The target, a transcriptional regulator, had this sequence: MIEKASDATARSRWAPAPDQLPGDLTELTGPTQGTVVLPLHLAWSGLRAFDLGDEKLLLGMYRIVLLNGRREDYTCYLDAAQLIAHWPILRKMLGRGVRTVWEDRFAQLQPAAAA

The starting binder, an antibody Fv, had these variable domains: VH: QVQLPESGPRLVKPSETLSLTCSVSGESVSNYESIWTWIRQHPGKGLEWIGNINSRGRTIYSPSLKTRLTISIDTSKNQFYLRLNSATAADTAVYYCARYGSTLPDPVIAKDGMDVWGQGTTVTVSS VL: DIVMTQSPLSLPVTPGEPASISCRSSQSLQVAKGISLLDWYLQKPGQSPQLLIYLMSNRASGVPDRFSGSGSGTYFTLKISRVEAEDVGVYYCMQTIPGSFTFGQGTKVEIK

Backbone model:
Amino acid sequence: MIEKASDATARSRWAPAPDQLPGDLTELTGPTQGTVVLPLHLAWSGLRAFDLGDEKLLLGMYRIVLLNGRREDYTCYLDAAQLIAHWPILRKMLGRGVRTVWEDRFAQLQPAAAA
Amino acid sequence: QVQLPESGPRLVKPSETLSLTCSVSGESVSNYESIWTWIRQHPGKGLEWIGNINSRGRTIYSPSLKTRLTISIDTSKNQFYLRLNSATAADTAVYYCARYGSTLPDPVIAKDGMDVWGQGTTVTVSS
Amino acid sequence: DIVMTQSPLSLPVTPGEPASISCRSSQSLQVAKGISLLDWYLQKPGQSPQLLIYLMSNRASGVPDRFSGSGSGTYFTLKISRVEAEDVGVYYCMQTIPGSFTFGQGTKVEIK
């Protein structure tokens, strides 16, 4: 609901184009546990390894992939259930452009109270 | 398939700028998965990493060279470049370009390392 | 700055025998259990370096299985289970912590 009014303003240069997103969240079949080592092109500087058993590290990795990735990175590193479950926190970490593109595309990421 | 020939002047005078080109073939220099790298090897010595540049133009430089160093990309020519200002005899080396890169994403372990290297070009800094 | 120290610097070998090269880092390179940001390269005489091992223990494409890498957070080993004549050259470890890469000094392997 919120995405309808802000769609034009949310589409900034650095937000992914809509065709970069998966067609359906079920395409997101990334790991849900253990440690992930991101490739250097996603994790250019700073931390490269993320223990998904630690919620802060899971959120950190998801933010990096959502901000810097493309379709192949989303489907490789993100899990649909984890993305949906953590979206209330993630949406605050992504900025409006990225957040709105994902929320406009996927009903599962929209707040249930939004009218 | 992917080839990375280095080119540039073989002789550079002290205080002048050392400038090298890496011509990339078999792959686009703007490939998101690839990191483009310069390495050098002093006579009779080991390898020294110089710096990296990614497809978005972000660079990371060796701290010892950072103040004199510029690495850049030209996507229209499919090349990336090394510039080292204020050359001294200590910059005499064989210079290599390389690709540091993952190919496709792997959720357990990203493929890493410098898996493609140029043949090297010798640069001598001398009066 | 992470210092990488190789040992030995010169390693005469007999074909058919095992060989081992060690590398120590001034800081931990471990990012997960069994995973450290450490590569191994071989530079054969007159050639450019070639990747042997990445992320401590993963063989690069085309590298024979007689090469193996292992280690801890600060101590790493490259092993050649049975040395062949083609294995001569200089072996380098390199740390790949984002922000700065560092090579070891190299270990020259020669047939004795």
């Amino acid at each position: 609901m919120i995405e309808k009014a802000s769609d034009a303003t949310a589409r900034s240069r650095w937000a992914p184009a809509p065709d970069q997103l998966p067609g359906d969240l079920t395409e997101l079949t990334g790991p849900t546990q253990g440690t992930v080592v991101l490739p250097l092109h996603l994790a250019w500087s700073g931390l490269r390894a993320f223990d998904l058993g630690d919620e802060k590290l899971l959120l950190g990795m998801y933010r990096i992939v959502l901000l810097n990735g493309r379709r192949e990175d989303y489907t490789c590193y993100l899990d649909a259930a984890q993305l949906i479950a953590h979206w209330p926190i993630l949406r605050k970490m992504l900025g409006r452009g990225v957040r709105t593109v994902w929320e406009d595309r996927f009903a599962q990421l929209q707040p249930a109270a939004a009218a | 398939q992917v080839q990375l020939p280095e080119s540039g002047p073989r002789l550079v005078k002290p205080s002048e700028t050392l400038s090298l080109t890496c011509s990339v073939s078999g792959e686009s220099v703007s490939n998101y998965e690839s990191i483009w790298t310069w390495i050098r090897q002093h006579p009779g010595k080991g390898l020294e990493w110089i710096g990296n540049i990614n497809s978005r133009g972000r660079t990371i430089y060796s701290p010892s060279l950072k103040t004199r160093l510029t690495i850049s990309i030209d996507t229209s020519k499919n090349q990336f470049y090394l510039r080292l200002n204020s050359a001294t005899a200590a910059d005499t080396a064989v210079y290599y370009c390389a690709r540091y890169g993952s190919t496709l994403p792997d959720p357990v372990i990203a493929k890493d390392g410098m898996d493609v290297w140029g043949q090297g070009t010798t640069v001598t800094v001398s009066s | 700055d992470i210092v990488m120290t190789q040992s030995p610097l010169s390693l005469p070998v007999t074909p058919g025998e095992p060989a081992s090269i060690s590398c120590r880092s001034s800081q931990s390179l471990q990012v997960a259990k069994g995973i450290s940001l450490l590569d191994w390269y071989l530079q054969k005489p007159g050639q450019s370096p070639q990747l042997l091992i990445y992320l401590m223990s993963n063989r690069a494409s085309g590298v024979p299985d007689r090469f193996s890498g292992s280690g801890s957070g600060t101590y790493f080993t490259l092993k050649i289970s049975r040395v062949e004549a083609e294995d001569v050259g200089v072996y380098y470890c390199m740390q790949t912590i984002p922000g700065s890469f560092t090579f070891g000094q190299g270990t020259k392997v020669e047939i004795k």

The prefixes H: and L: mark the binder's heavy and light chains, each numbered sequentially, and residues without a prefix belong to the target. All structures and binding outcomes here were computed, not measured.

The site centered on a target loop bearing Leu40, His41, Trp44 and Arg48. CDR-H1 lay against Leu40, His41, Trp44 and Arg70, while CDR-H2 flanked Trp44 and reached Asn68. CDR-H3 extended to Cys76 and Tyr77 and formed a salt bridge with Arg48. The light chain covered Arg48 and the strand residues Thr35, Val37 and Ala49.

In trial 1, H:I53Y and L:T96V had no appreciable effect on predicted binding. Old and new side chains alike only grazed the target, at Trp44 for the CDR-H2 position and Arg48 for the CDR-L3 position. New contacts from H:Asn52 to Trp44 and H:Leu104 to Tyr77 brought no evident benefit, and the starting design was retained.

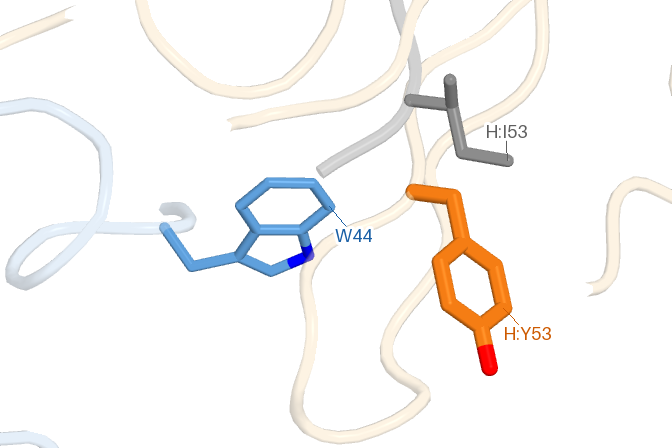
H:I53Y is shown with Trp44, with the old side chain gray, the new one orange and target residues blue. Throughout, dashed lines are the polar contacts of just the one model drawn; a bond that most other predictions lack is treated as absent in the text.

The variant of trial 2, H:I35R with H:S102V, was predicted to bind far less strongly than the starting design and was discarded. It could not be placed reliably on the target. H:Ile35 had nestled against Leu40, His41 and Trp44, whereas H:Ser102 had only brushed Pro39. A charged arginine plausibly suited that largely nonpolar patch poorly, although neither mutation was tested alone.

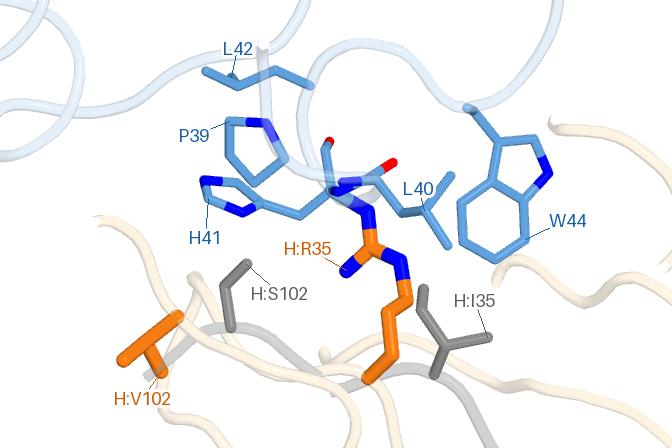
H:I35R and H:S102V are shown with Pro39, Leu40, His41, Leu42 and Trp44.

With H:I60H and H:L104I, in trial 3, the binder ranked far above the starting design in predicted binding, and both were carried forward. In CDR-H2, isoleucine had simply rested against Trp44. Histidine kept that contact and added hydrogen bonds to the tryptophan's backbone and side chain. A ring able to both pack and hydrogen-bond was the likelier source of the gain, since neither H:Leu104 nor H:Ile104 touched the target consistently.

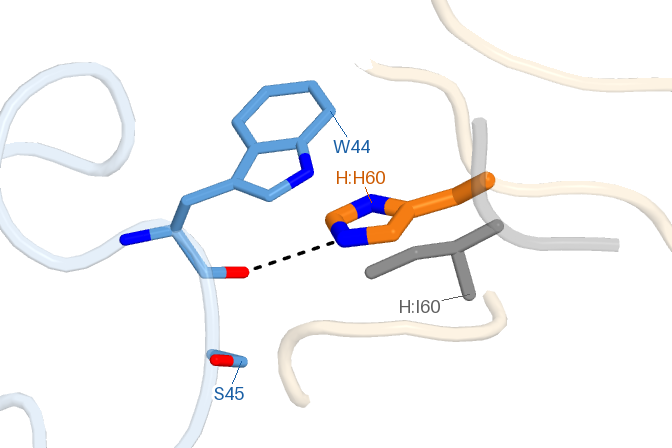
H:I60H is shown with Trp44 and Ser45.

With H:R56S, L:L37W and L:P98R in place in trial 4, the target was expected to be engaged far worse than by the best design so far. The variant yielded no dependable pose and was dropped. H:Arg56 had lain against Trp14 and hydrogen-bonded to the backbone and side chain of Asn68, a reach that serine lacks. L:Leu37 and L:Pro98 had both bordered Arg48, where tryptophan may have added crowding and arginine charge repulsion.

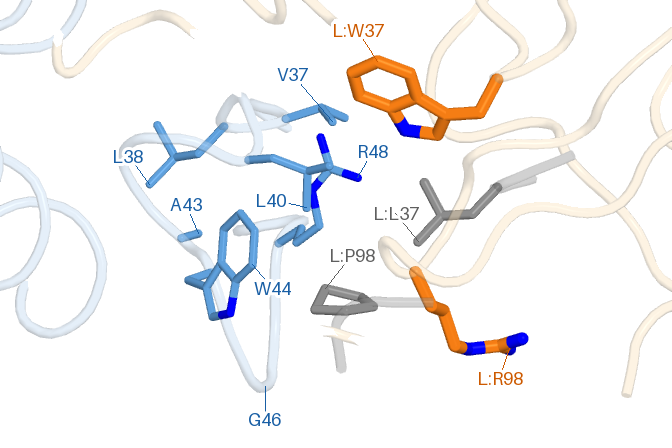
L:P98R and L:L37W are shown with target residues including Val37, Leu40, Trp44 and Arg48.

Relative to the best design so far, H:Y32K, H:N54Q and H:R56F in trial 5 seemed to strongly disfavor modelled complex formation, and were rejected. H:Lys32 still met His41 and Arg70 but lost the tyrosine's hydrogen bond to Asp73. H:Phe56, with no polar side-chain group, gave up the bonds to Asn68 and only skimmed Arg70. H:Gln54 stayed on Trp44 and gained a hydrogen bond to the His41 backbone, apparently too little to compensate.

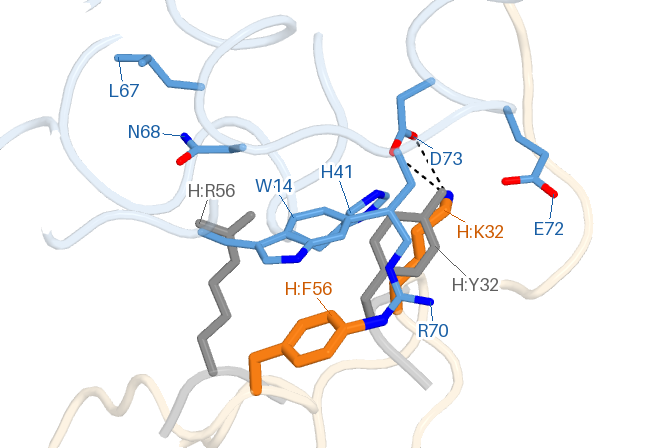
H:Y32K and H:R56F are shown with target residues including Trp14, His41, Asn68, Arg70 and Asp73.

When introduced in trial 6, H:Y32F and L:P98M impaired predicted binding and were not kept. Phenylalanine preserved the tyrosine's packing against His41, Arg70 and Asp73 but lacked the hydroxyl that had bonded to Asp73. In CDR-L3, the flexible methionine made no lasting contact where proline had fitted against Leu40 and Arg48. Either loss could have been responsible.

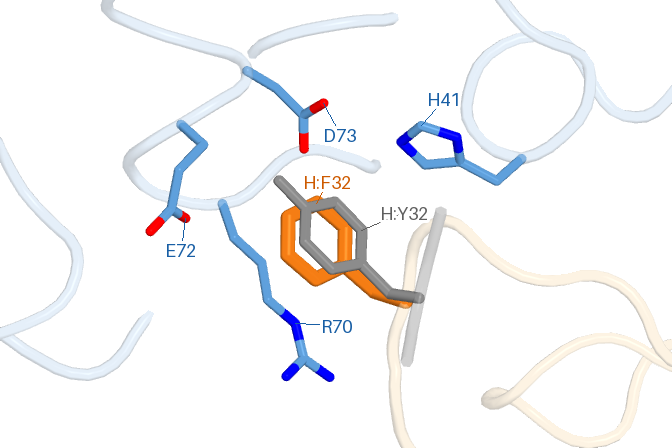
H:Y32F is shown with His41, Arg70, Glu72 and Asp73.

The variant of trial 7, carrying H:Y32N, H:R56L and H:H60V, was predicted to bind far less strongly than the best design so far and was set aside. H:Asn32 hydrogen-bonded to His41 and Asp73, but the pose shifted. H:Leu56 could not reproduce the arginine's bonds to Asn68, and H:Val60 touched Trp44 without the histidine's hydrogen bonds. Making these CDR-H2 positions nonpolar probably cost the loop its polar anchors.

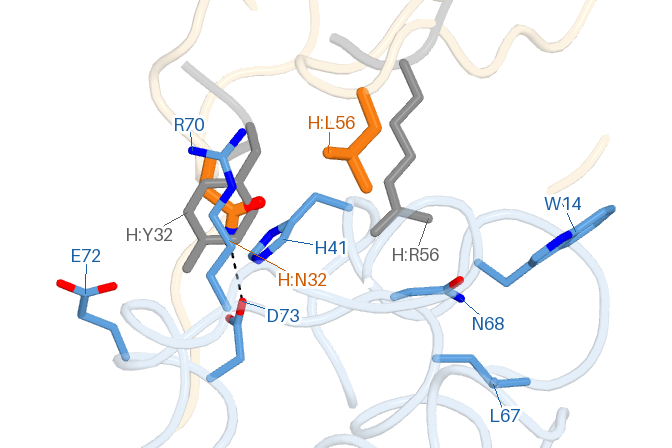
H:Y32N and H:R56L are shown with target residues including Trp14, His41, Asn68, Arg70 and Asp73.

With H:Y32T and H:E33K, in trial 8, the binder ranked alongside the best design so far in predicted binding and did not replace it. The short threonine kept only the tyrosine's contact with Arg70. H:Glu33 had sat against His41, close to the like charge of Asp73, whereas lysine kept the His41 contact and formed a salt bridge with Glu72. Better charge pairing may have offset the loss of the tyrosine.

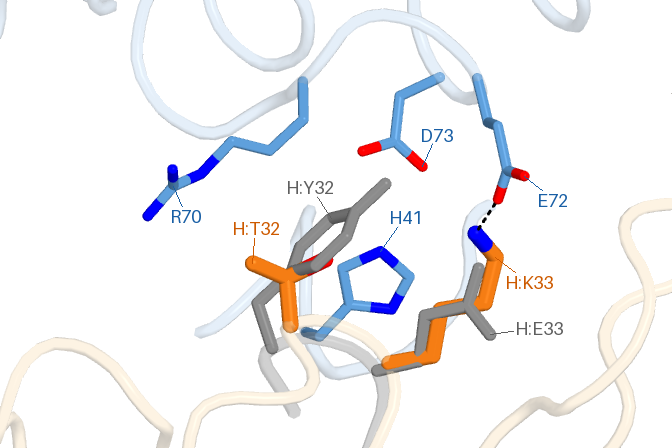
H:Y32T and H:E33K are shown with His41, Arg70, Glu72 and Asp73.

With H:N54F, H:R56H and H:R58K in place in trial 9, the target was engaged worse in the prediction, and the variant was dropped. H:Phe54 spread beyond Trp44 to Leu40 and His41, H:His56 met Trp44 in place of Trp14 and Asn68, and H:Lys58 remained on Trp44. The pose shifted: H:Ser102 gained contacts with Pro39 and Leu40, but H:Ile35 left His41 and Trp44, and H:His60 lost its bond to the Trp44 side chain. The added ring may have displaced its neighbors.

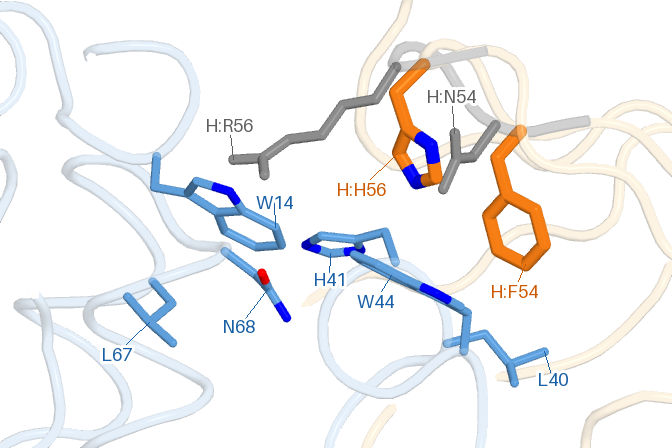
H:R56H and H:N54F are shown with target residues including Trp14, Leu40, His41, Trp44 and Asn68.

In trial 10, H:I35E, H:D112W and L:I35F were computed to strongly disfavor complex formation relative to the best design so far, and were rejected. No credible pose emerged, so any explanation rested on the old contacts. Glutamate put a charge where H:Ile35 had met Leu40, His41 and Trp44. Tryptophan could not supply the salt bridge of H:Asp112 to Arg48, and phenylalanine added bulk where L:Ile35 had touched Val37.

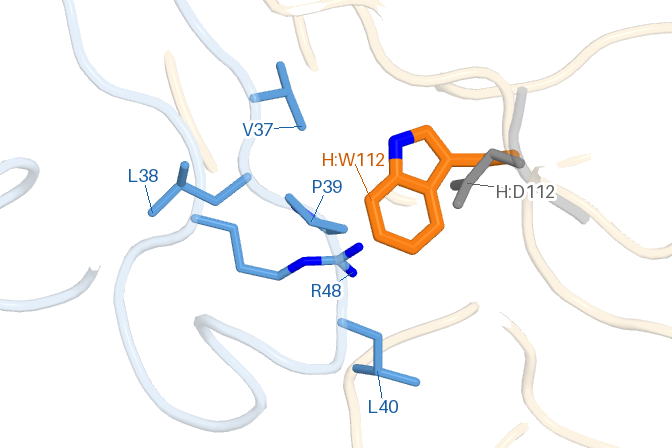
H:D112W is shown with Val37, Leu38, Pro39, Leu40 and Arg48.

When introduced in trial 11, H:N54M and L:F101Y severely impaired predicted binding and were discarded. Methionine kept the asparagine's contact with Trp44 and added one with His41, while L:Tyr101 only grazed Leu40, as the phenylalanine had. These contacts did not explain the loss.

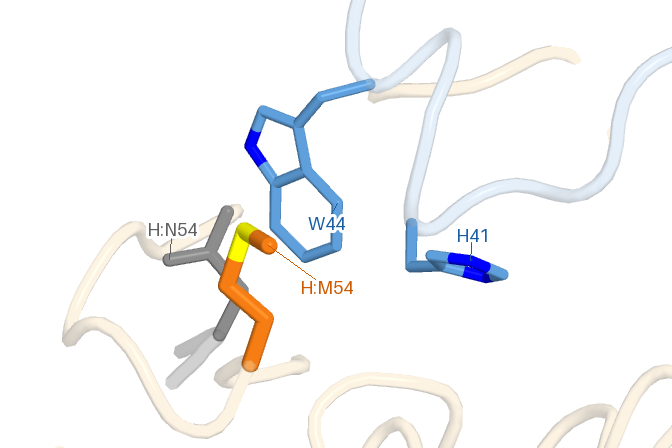
H:N54M is shown with His41 and Trp44.

The variant of trial 12, H:E33H with H:H60K, was predicted to bind about as strongly as the best design so far, which was retained. H:His33 removed the negative charge near Asp73 and hydrogen-bonded to Glu72. H:Lys60 still lay against Trp44 but traded the histidine's bonds to that residue for one to Ser45. H:Pro105 also gained contact with Tyr77. Gains and losses may have cancelled.

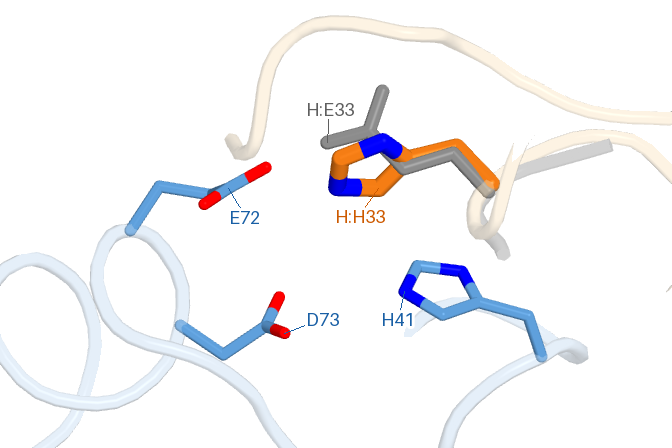
H:E33H is shown with His41, Glu72 and Asp73.

With H:E33L, H:D106S and H:D112E, in trial 13, the binder ranked above the best design so far in predicted binding, and all three were carried forward. H:Leu33 kept the His41 contact without placing a charge near Asp73. H:Ser106 hydrogen-bonded through its backbone to Tyr77, where aspartate had made no stable contact, and the longer H:Glu112 preserved the salt bridge to Arg48. H:Pro105 gained Tyr77, while H:Ile35 lost His41. Relief of charge repulsion may have helped, but no mutation was isolated.

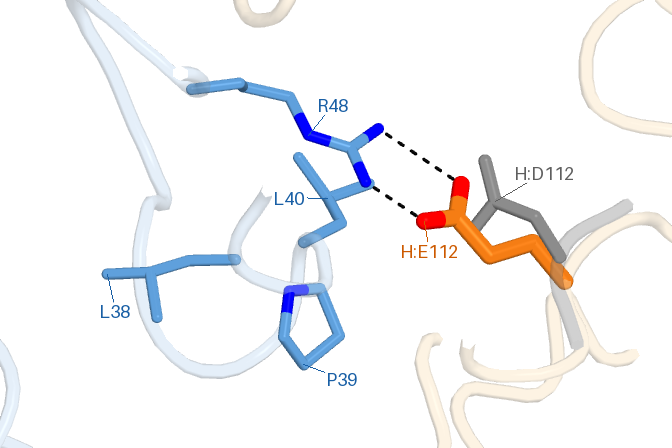
H:D112E is shown with Leu38, Pro39, Leu40 and Arg48.

With H:S55Y, H:P105I and H:M114I in place in trial 14, the target was expected to be engaged better, and all three were adopted. H:Tyr55 reached Trp14, which the small serine had not. H:Ile105 gave up the proline's contacts with Glu72, Asp73, Cys76 and Tyr77, and neither H:Met114 nor H:Ile114 held on to the target. H:Ile35 and H:Ser102 gained contacts with His41, while H:Arg56 packed toward Trp14 rather than Asn68 and L:Ile35 left Val37. New aromatic packing and a resettled CDR-H3 were both possible causes.

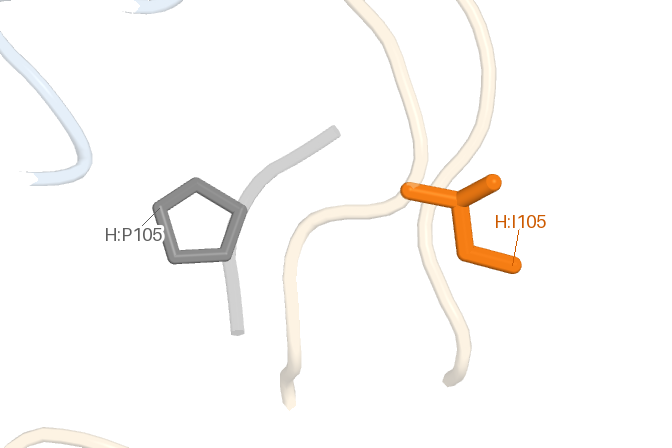
H:P105I is shown with the old binder laid onto the new pose, and no target residue is near enough to be drawn.

The best design overall combined the mutations of trials 3, 13 and 14. It had a confidently modelled interface and was predicted to bind far better than the starting design.

Its sequence was: VH: QVQLPESGPRLVKPSETLSLTCSVSGESVSNYLSIWTWIRQHPGKGLEWIGNINYRGRTHYSPSLKTRLTISIDTSKNQFYLRLNSATAADTAVYYCARYGSTIISPVIAKEGIDVWGQGTTVTVSS VL: DIVMTQSPLSLPVTPGEPASISCRSSQSLQVAKGISLLDWYLQKPGQSPQLLIYLMSNRASGVPDRFSGSGSGTYFTLKISRVEAEDVGVYYCMQTIPGSFTFGQGTKVEIK

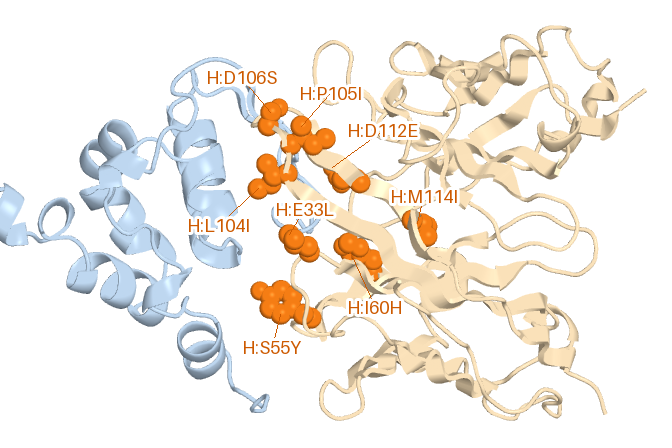
The whole final complex is shown with the target pale blue, the binder pale orange and the side chains that differ from the start as orange spheres.

Although mutations were always tested in groups, the predictions favored a binder that surrounded Leu40, His41 and Trp44 with a nonpolar H:Ile35, a small polar H:Asn54 and a hydrogen-bonding H:His60. Toward Trp14 and Asn68, they favored an aromatic H:Tyr55 beside the long hydrogen-bond donor H:Arg56. Arg48 was best served by an acid at H:112, with compact nonpolar L:Leu37 and L:Pro98 alongside. Near Glu72 and Asp73, the preferred pair was a hydrogen-bonding H:Tyr32 and an uncharged H:Leu33, though threonine and lysine together were tolerated. H:Ile104 and H:Pro107 supplied nonpolar cover for Cys76 and Tyr77.

The predictions argued against a charge at H:35, a larger side chain at H:54, replacement of H:Arg56, and added bulk or positive charge beside Arg48. Every variant with one of these changes was computed to bind worse.